The binder covered a mixed surface on a bacterial polymerase nucleotidyl transferase domain-containing protein: a helix bearing acidic and hydrophobic side chains, a strand with an exposed histidine and tryptophan, and a loop presenting a phenylalanine. The starting design, a 66-residue minibinder, lay across it with its second and third helices. All structures and binding effects here were computed rather than measured, and they could be mistaken.

Target sequence: MDQRQIEKPIKKFLSSIPKHVKVEKVVLFGSFSKNKATTASDIDVFIVSNSFIKWDEDKRLDMLYKASRFIEPEIHPWGITLDEWQSANEFSLIGQARKKGKSINYDP

Starting binder: SIVELFRAQIRSVDAGTDPREVLRLLRAVDDYVNANAPRLSEATLEQLKDLIREVADIHHAARRAQ

This is the structural model for those sequences.
């Protein structure tokens, strides 16, 4: 997937995240879930934020799914803390994204 | 085995399942790999990675069906 093709949907998604959630990293990981990326492919993304430390998984998902509504191509966000990002085993999805994922530049 | 336990859970979900529930299952398998990879055989690790890919595909389908 060309970075220019995902730049607009990612910006729209990030702008919909509540301002009190401090996004520290945005990392694509679609290659781990599918080997068939096209221009219409879904966007798999880790959202790394220490704002999630006190949030259970349901709260993270509810916020992230709401922020991703009405965006094409679909964005499939996964919210994790910085410690979860840094400590993940290299064979996990998180570890693979840390090694081979594509970090996205964004304006806070 | 752990692989068969996860396979049974994966069989219980599909594109009609709440995407949040499918994502929790994906996370559970990935958390197991994260915690146990140094102690897993290559064969077991490969089976778990295959299951992760399978659940990820179900999750994408569940999101699109929503």
């Amino acid at each position: 997937m060309d970075q220019r093709q995902i730049e607009k949907p990612i910006k729209k998604f990030l702008s919909s995240i509540p301002k009190h959630v401090k996004v520290e990293k945005v990392v694509l990981f679609g290659s781990f879930s599918k080997n068939k990326a096209t221009t219409a492919s879904d966007i798999d993304v880790f959202i790394v934020s220490n704002s999630f430390i006190k949030w259970d998984e349901d709260k993270r998902l509810d916020m992230l799914y709401k922020a991703s509504r009405f965006i094409e191509p679909e964005i499939h966000p996964w919210g994790i803390t910085l410690d979860e990002w840094q400590s993940a085993n290299e064979f996990s999805l998180i570890g693979q994204a840390r090694k081979k994922g594509k970090s996205i530049n964004y304006d806070p | 085995s752990i692989v068969e336990l996860f396979r049974a859970q994966i069989r219980s979900v599909d594109a009609g399942t709440d995407p949040r529930e499918v994502l929790r299952l994906l996370r559970a398998v990935d958390d197991y790999v994260n915690a146990n990879a140094p102690r897993l055989s290559e064969a077991t690790l490969e089976q778990l990675k295959d299951l992760i890919r399978e659940v990820a595909d179900i999750h994408h389908a569940a999101r699109r069906a929503q």

Each mutant was built on the current lead and compared with it, beginning with the starting design.

## Mutant 1: A56S

The predicted verdict on A56S was an equivalent binder. Neither alanine nor serine at this third-helix position made a steady contact with the target, so the added hydroxyl apparently had nothing to offer. The lead stayed as it was.

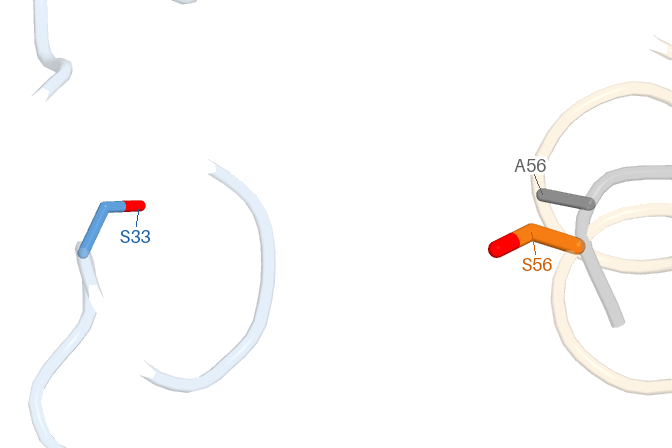
A56S near target S33, with the old side chain in gray, the new one in orange and target residues in blue. Here and below, any dashes link polar atoms that lie close in one sampled model; the text counts only contacts that most of the models share.

## Mutant 2: R27M

The computed binding call for R27M was essentially no change. In the binder's second helix, R27 had rested against target E57 and W78 and formed salt bridges with target E57 and E84. Methionine cannot make those bridges, but the mutant could not be placed reliably, so the tie went unexplained. Arginine was retained.

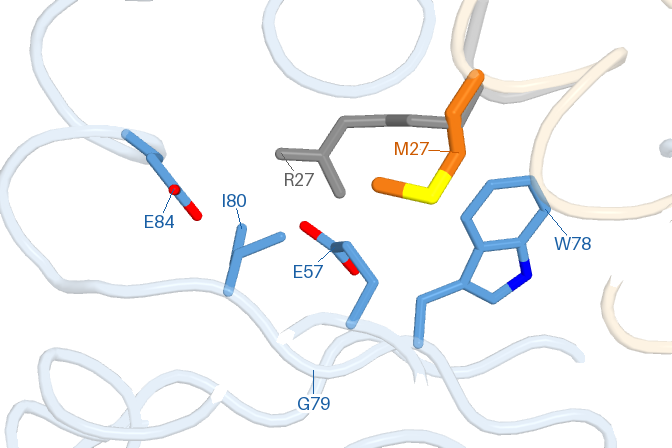
R27M with target E57, W78 and E84.

## Mutant 3: R24L

With R24L, the modelled complex seemed about as tightly bound as before. Leucine removed the charge that had paired this second-helix position with target D58. That bridge may have contributed little, although the mutant's placement was too uncertain to tell. The substitution was not kept.

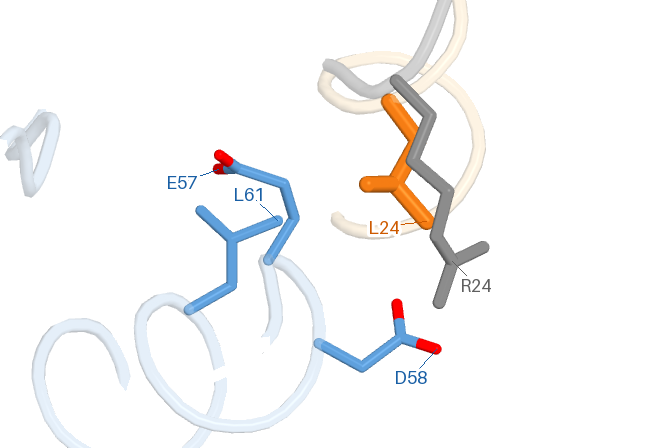
R24L with target E57, D58 and L61.

## Mutant 4: R63K+R64K

R63K+R64K yielded a binder predicted to match the current lead. Near the end of the binder's third helix, R63 had touched target Y65 and H76 and hydrogen-bonded to target S68 and the I75 backbone, while binder R64 paired with target D42.

Those polar links disappeared, but K63 lay against target Y65, E74 and H76, and K64 made a backbone hydrogen bond to E74. Keeping the positive charges may have softened the change. Neither lysine was adopted.

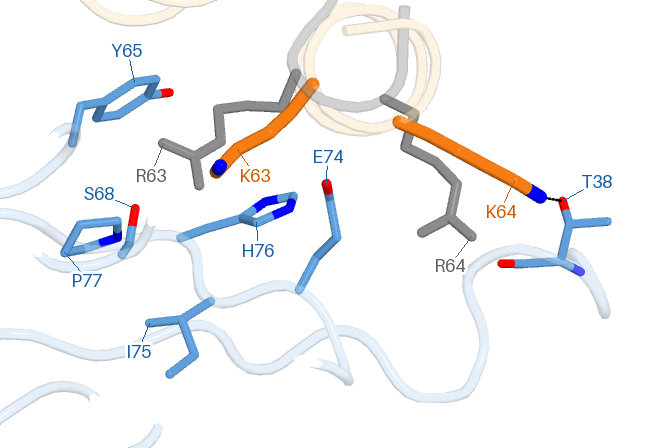
R63K+R64K with target Y65, S68, E74, I75 and H76.

## Mutant 5: D57E

For D57E, the prediction was an equivalent binder. Binder D57, in the third helix, had no lasting partner. The longer glutamate reached target S33 and hydrogen-bonded to it and to the target K34 backbone. Exposed hydrogen bonds often just replace bonds to water, which could explain the lack of benefit. The starting design remained the lead.

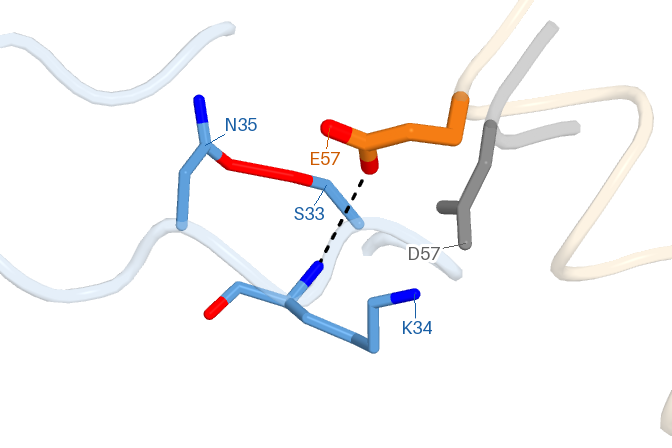
D57E with target S33, K34 and N35.

## Mutant 6: H59F

The predicted call for H59F was a large gain in binding. Binder H59, in the third helix, had hydrogen-bonded to target Y65 and leaned on target H76. Phenylalanine instead settled against target L61 and W78, where a nonpolar ring plausibly buried hydrophobic surface better.

The whole binder shifted too. Its L23 met target E57 and its K49 reached target Q96, while its R20 lost the bridge to target D62. This mutant became the current lead.

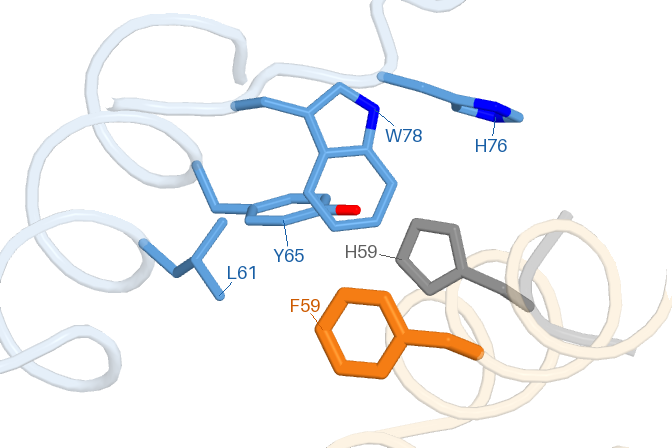
H59F with target L61, Y65, H76 and W78.

## Mutant 7: D30S+L45I

With D30S+L45I, the complex was predicted to be far more loosely bound. Binder D30, in the second helix, had touched target S92 and hydrogen-bonded to the L93 backbone. Binder L45, in the third, had rested on target F91.

Serine might have been too short for that bond, and isoleucine's branching might have fitted the ring poorly. No dependable pose emerged, and the effects could not be separated. Both were dropped.

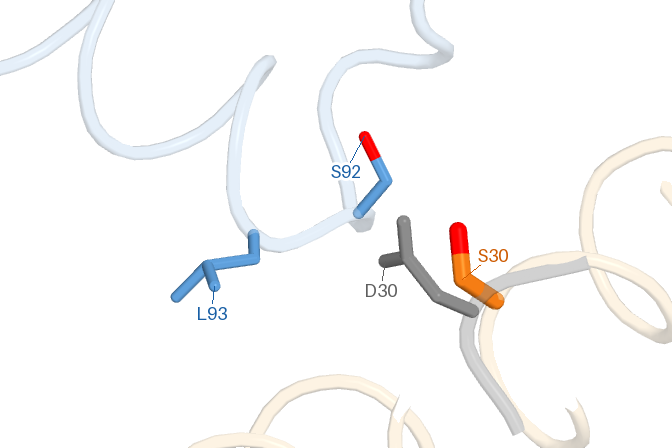
D30S laid onto the earlier design's pose, with target S92 and L93.

## Mutant 8: A37E

A37E yielded a much looser binder in the prediction. This second-helix alanine had only grazed target N89. Glutamate may have crowded the loop or been repelled by target E90, but the model gave no trustworthy placement to check either idea. Alanine stayed.

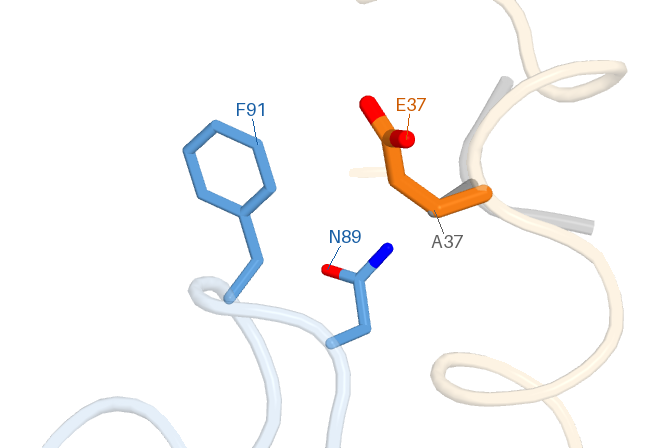
A37E with target N89 and F91.

## Mutant 9: N34D

The computed verdict on N34D was an impaired binder. Binder N34, in the second helix, had hydrogen-bonded to the backbone of target N89, whereas aspartate merely touched that residue. Aspartate lacks the amide donor and, like A37E, added negative charge near target E90, a possible shared cause. Binder K49 also lost touch with target Q96. The substitution was discarded.

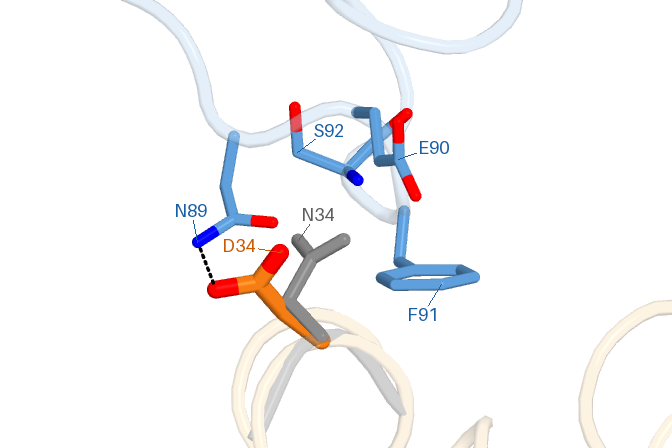
N34D with target N89, E90, F91 and S92, the old binder laid onto the new pose.

## Mutant 10: R64Q

The binding call for R64Q was a predicted loss. In the current lead's pose, binder R64 formed a salt bridge with target E74, while neutral glutamine only brushed E74 and target H76. Charge therefore seemed useful here, consistent with the tolerance of lysine in mutant 4, though that involved a different pose and a second substitution. R64 was kept.

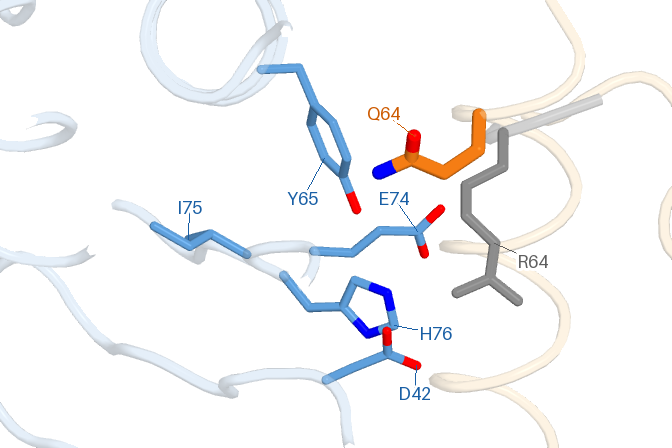
R64Q with target Y65, E74 and H76.

## Mutant 11: D30E

With D30E, the modelled complex seemed far more tightly bound. Glutamate kept the same contacts as aspartate, touching target S92 and hydrogen-bonding to the L93 backbone. The differences lay elsewhere: binder L23 gained target W78, binder A56 moved from W78 to target L93, and binder K49 made a backbone hydrogen bond to target Q96.

The extra methylene perhaps let the helices seat better while preserving the bond to L93. Binder N34 lost its hydrogen bond to target N89, so that bond was apparently dispensable. D30E joined H59F in the lead.

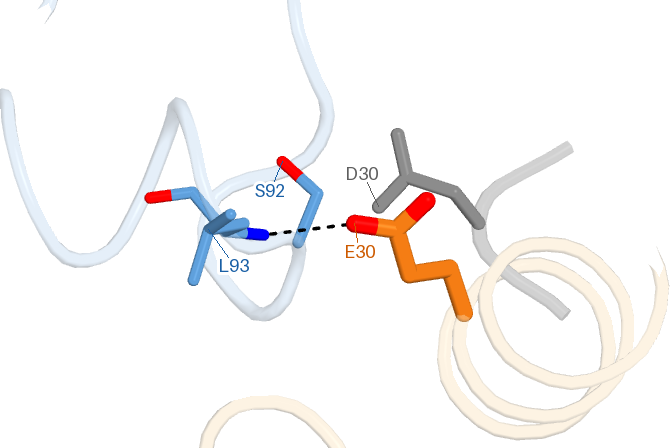
D30E with target S92 and L93.

## Mutant 12: D57L+R63L

D57L+R63L yielded a binder with about the same predicted affinity as the current lead. Binder D57 had sat near the like-charged target D44, and its replacement only skimmed target D42 and H76. Binder L63 kept arginine's contact with target Y65 but gave up the bridge to target D62.

Binder H60 also lost its hydrogen bonds to target Y65 and W78. Relieved repulsion may have offset the losses, or all these effects may have been small. Neither leucine went forward.

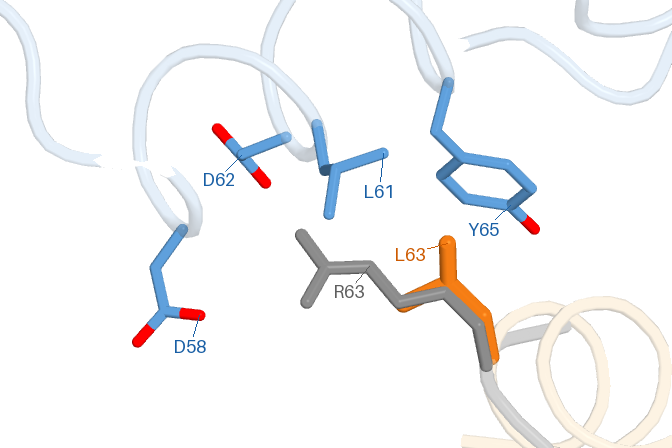
R63L with target D58, L61, D62 and Y65.

## Mutant 13: E30R+F59M

The predicted verdict on E30R+F59M was a severely impaired binder. It docked differently: binder R30 lay on target Y65 and W78, away from glutamate's partners S92 and L93, and binder M59 touched Y65 instead of target L61 and W78.

Arginine cannot accept a hydrogen bond from a backbone NH as a carboxylate can, and methionine lacks a flat ring. Either change could have unseated the binder, and the lead was unchanged.

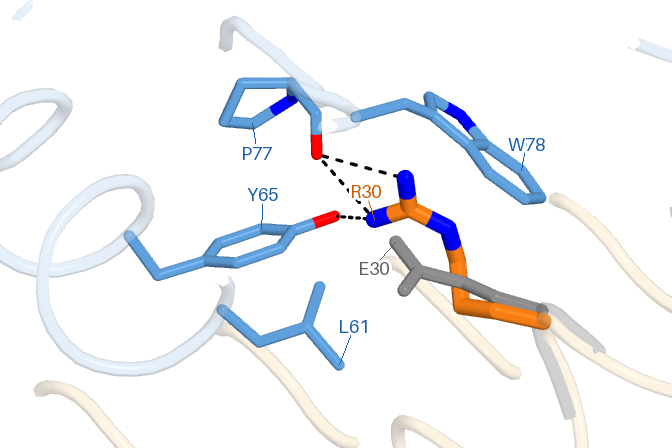
E30R with target L61, Y65, P77 and W78, the old binder laid onto the new pose.

## Mutant 14: E42N+K49A

The computed call for E42N+K49A was a gain in binding. Both positions were in the binder's third helix. E42 had no steady partner, and asparagine only just reached target F91. A49 kept lysine's contact with F91 and its backbone hydrogen bond to target Q96.

Lysine had earlier been seen near target K100, so removing its charge may have helped, as might removing an acid near the loop carrying target E90. The contacts did not show which mattered. Both substitutions entered the lead.

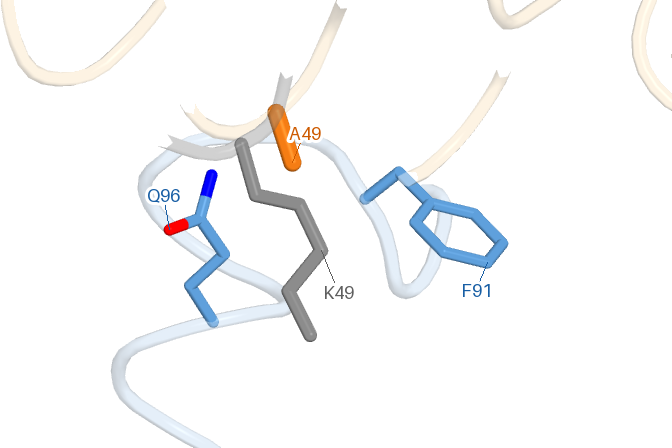
K49A with target F91 and Q96.

## Mutant 15: R63M

With R63M, the predicted complex seemed just as tightly bound. Binder M63 lost arginine's salt bridge with target D62 but still lay against target Y65. Lysine and leucine had also kept that contact, suggesting that a hydrocarbon stretch beside the ring was enough. Arginine remained.

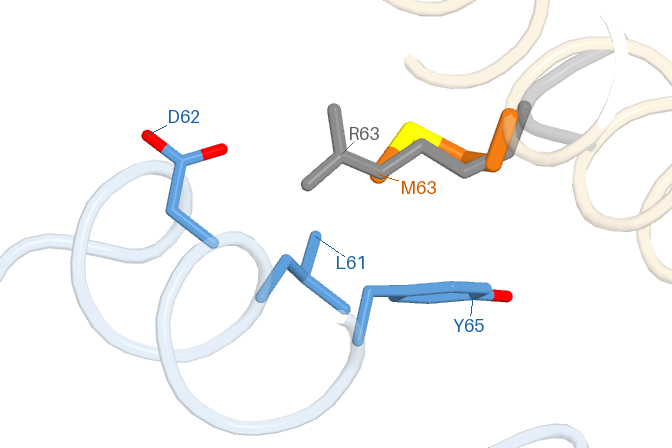
R63M with target L61, D62 and Y65.

## Mutant 16: L45D+F59G

L45D+F59G yielded a far looser binder by prediction. Aspartate put a charge where binder L45 had covered target F91. Glycine removed the ring resting on target L61 and W78, and it also tends to destabilize helices. Both were plausible causes, but no reliable pose was found and neither was tested alone. The pair was rejected.

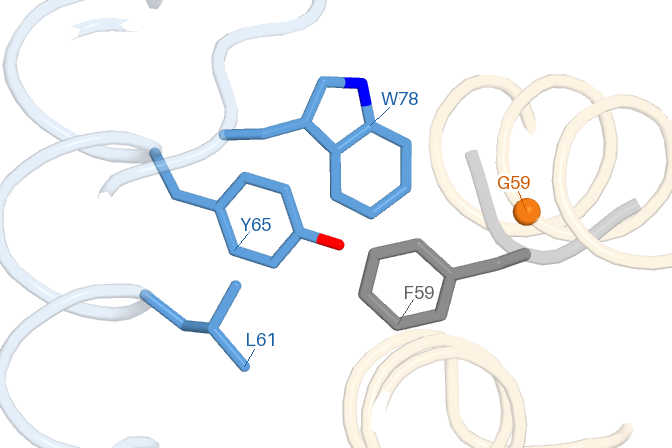
F59G with target L61, Y65 and W78.

## The final design

The best design was mutant 14, carrying D30E+E42N+K49A+H59F. It was predicted to bind far better than the starting design, and its interface was modelled with confidence.

Final binder: SIVELFRAQIRSVDAGTDPREVLRLLRAVEDYVNANAPRLSNATLEQLADLIREVADIFHAARRAQ

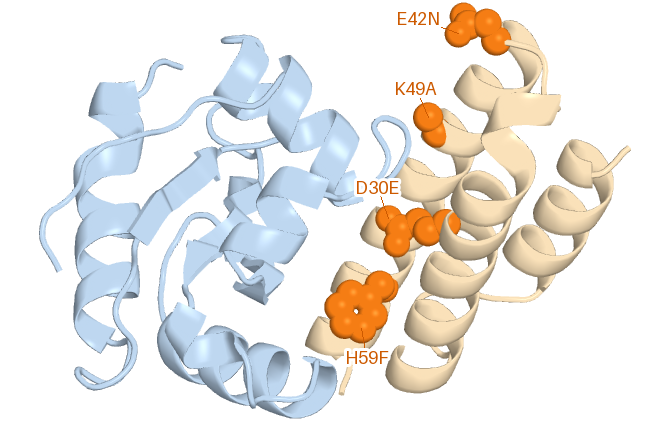
The final complex, with the target in pale blue, the binder in pale orange and the side chains that differ from the start as orange spheres.

## What this target wanted

The predictions favored nonpolar cover for the target's exposed hydrophobic residues. Binder F59 lay on target L61 and W78, with binder L23 and L26 also on W78. Binder L45 and A49 met target F91, and binder I52 and A56 met target L93. Of these, phenylalanine at 59 had the clearest support.

Among polar binder positions, they favored glutamate at 30 for the target's L93 backbone and a positive side chain at 64 for target E74. Binder H60 hydrogen-bonded to target Y65 and W78, and binder R53 to target Q96, but neither was varied. Binder position 63 accepted several side chains that could lie against Y65, and substitutions at 57 made little apparent difference.

The predictions argued against acids at binder positions 34 and 37, beside the target's N89–F91 loop, and against glutamine at 64. They also disfavored every pair of substitutions that replaced binder L45, F59 or the acid at 30, although the individual costs remained unresolved.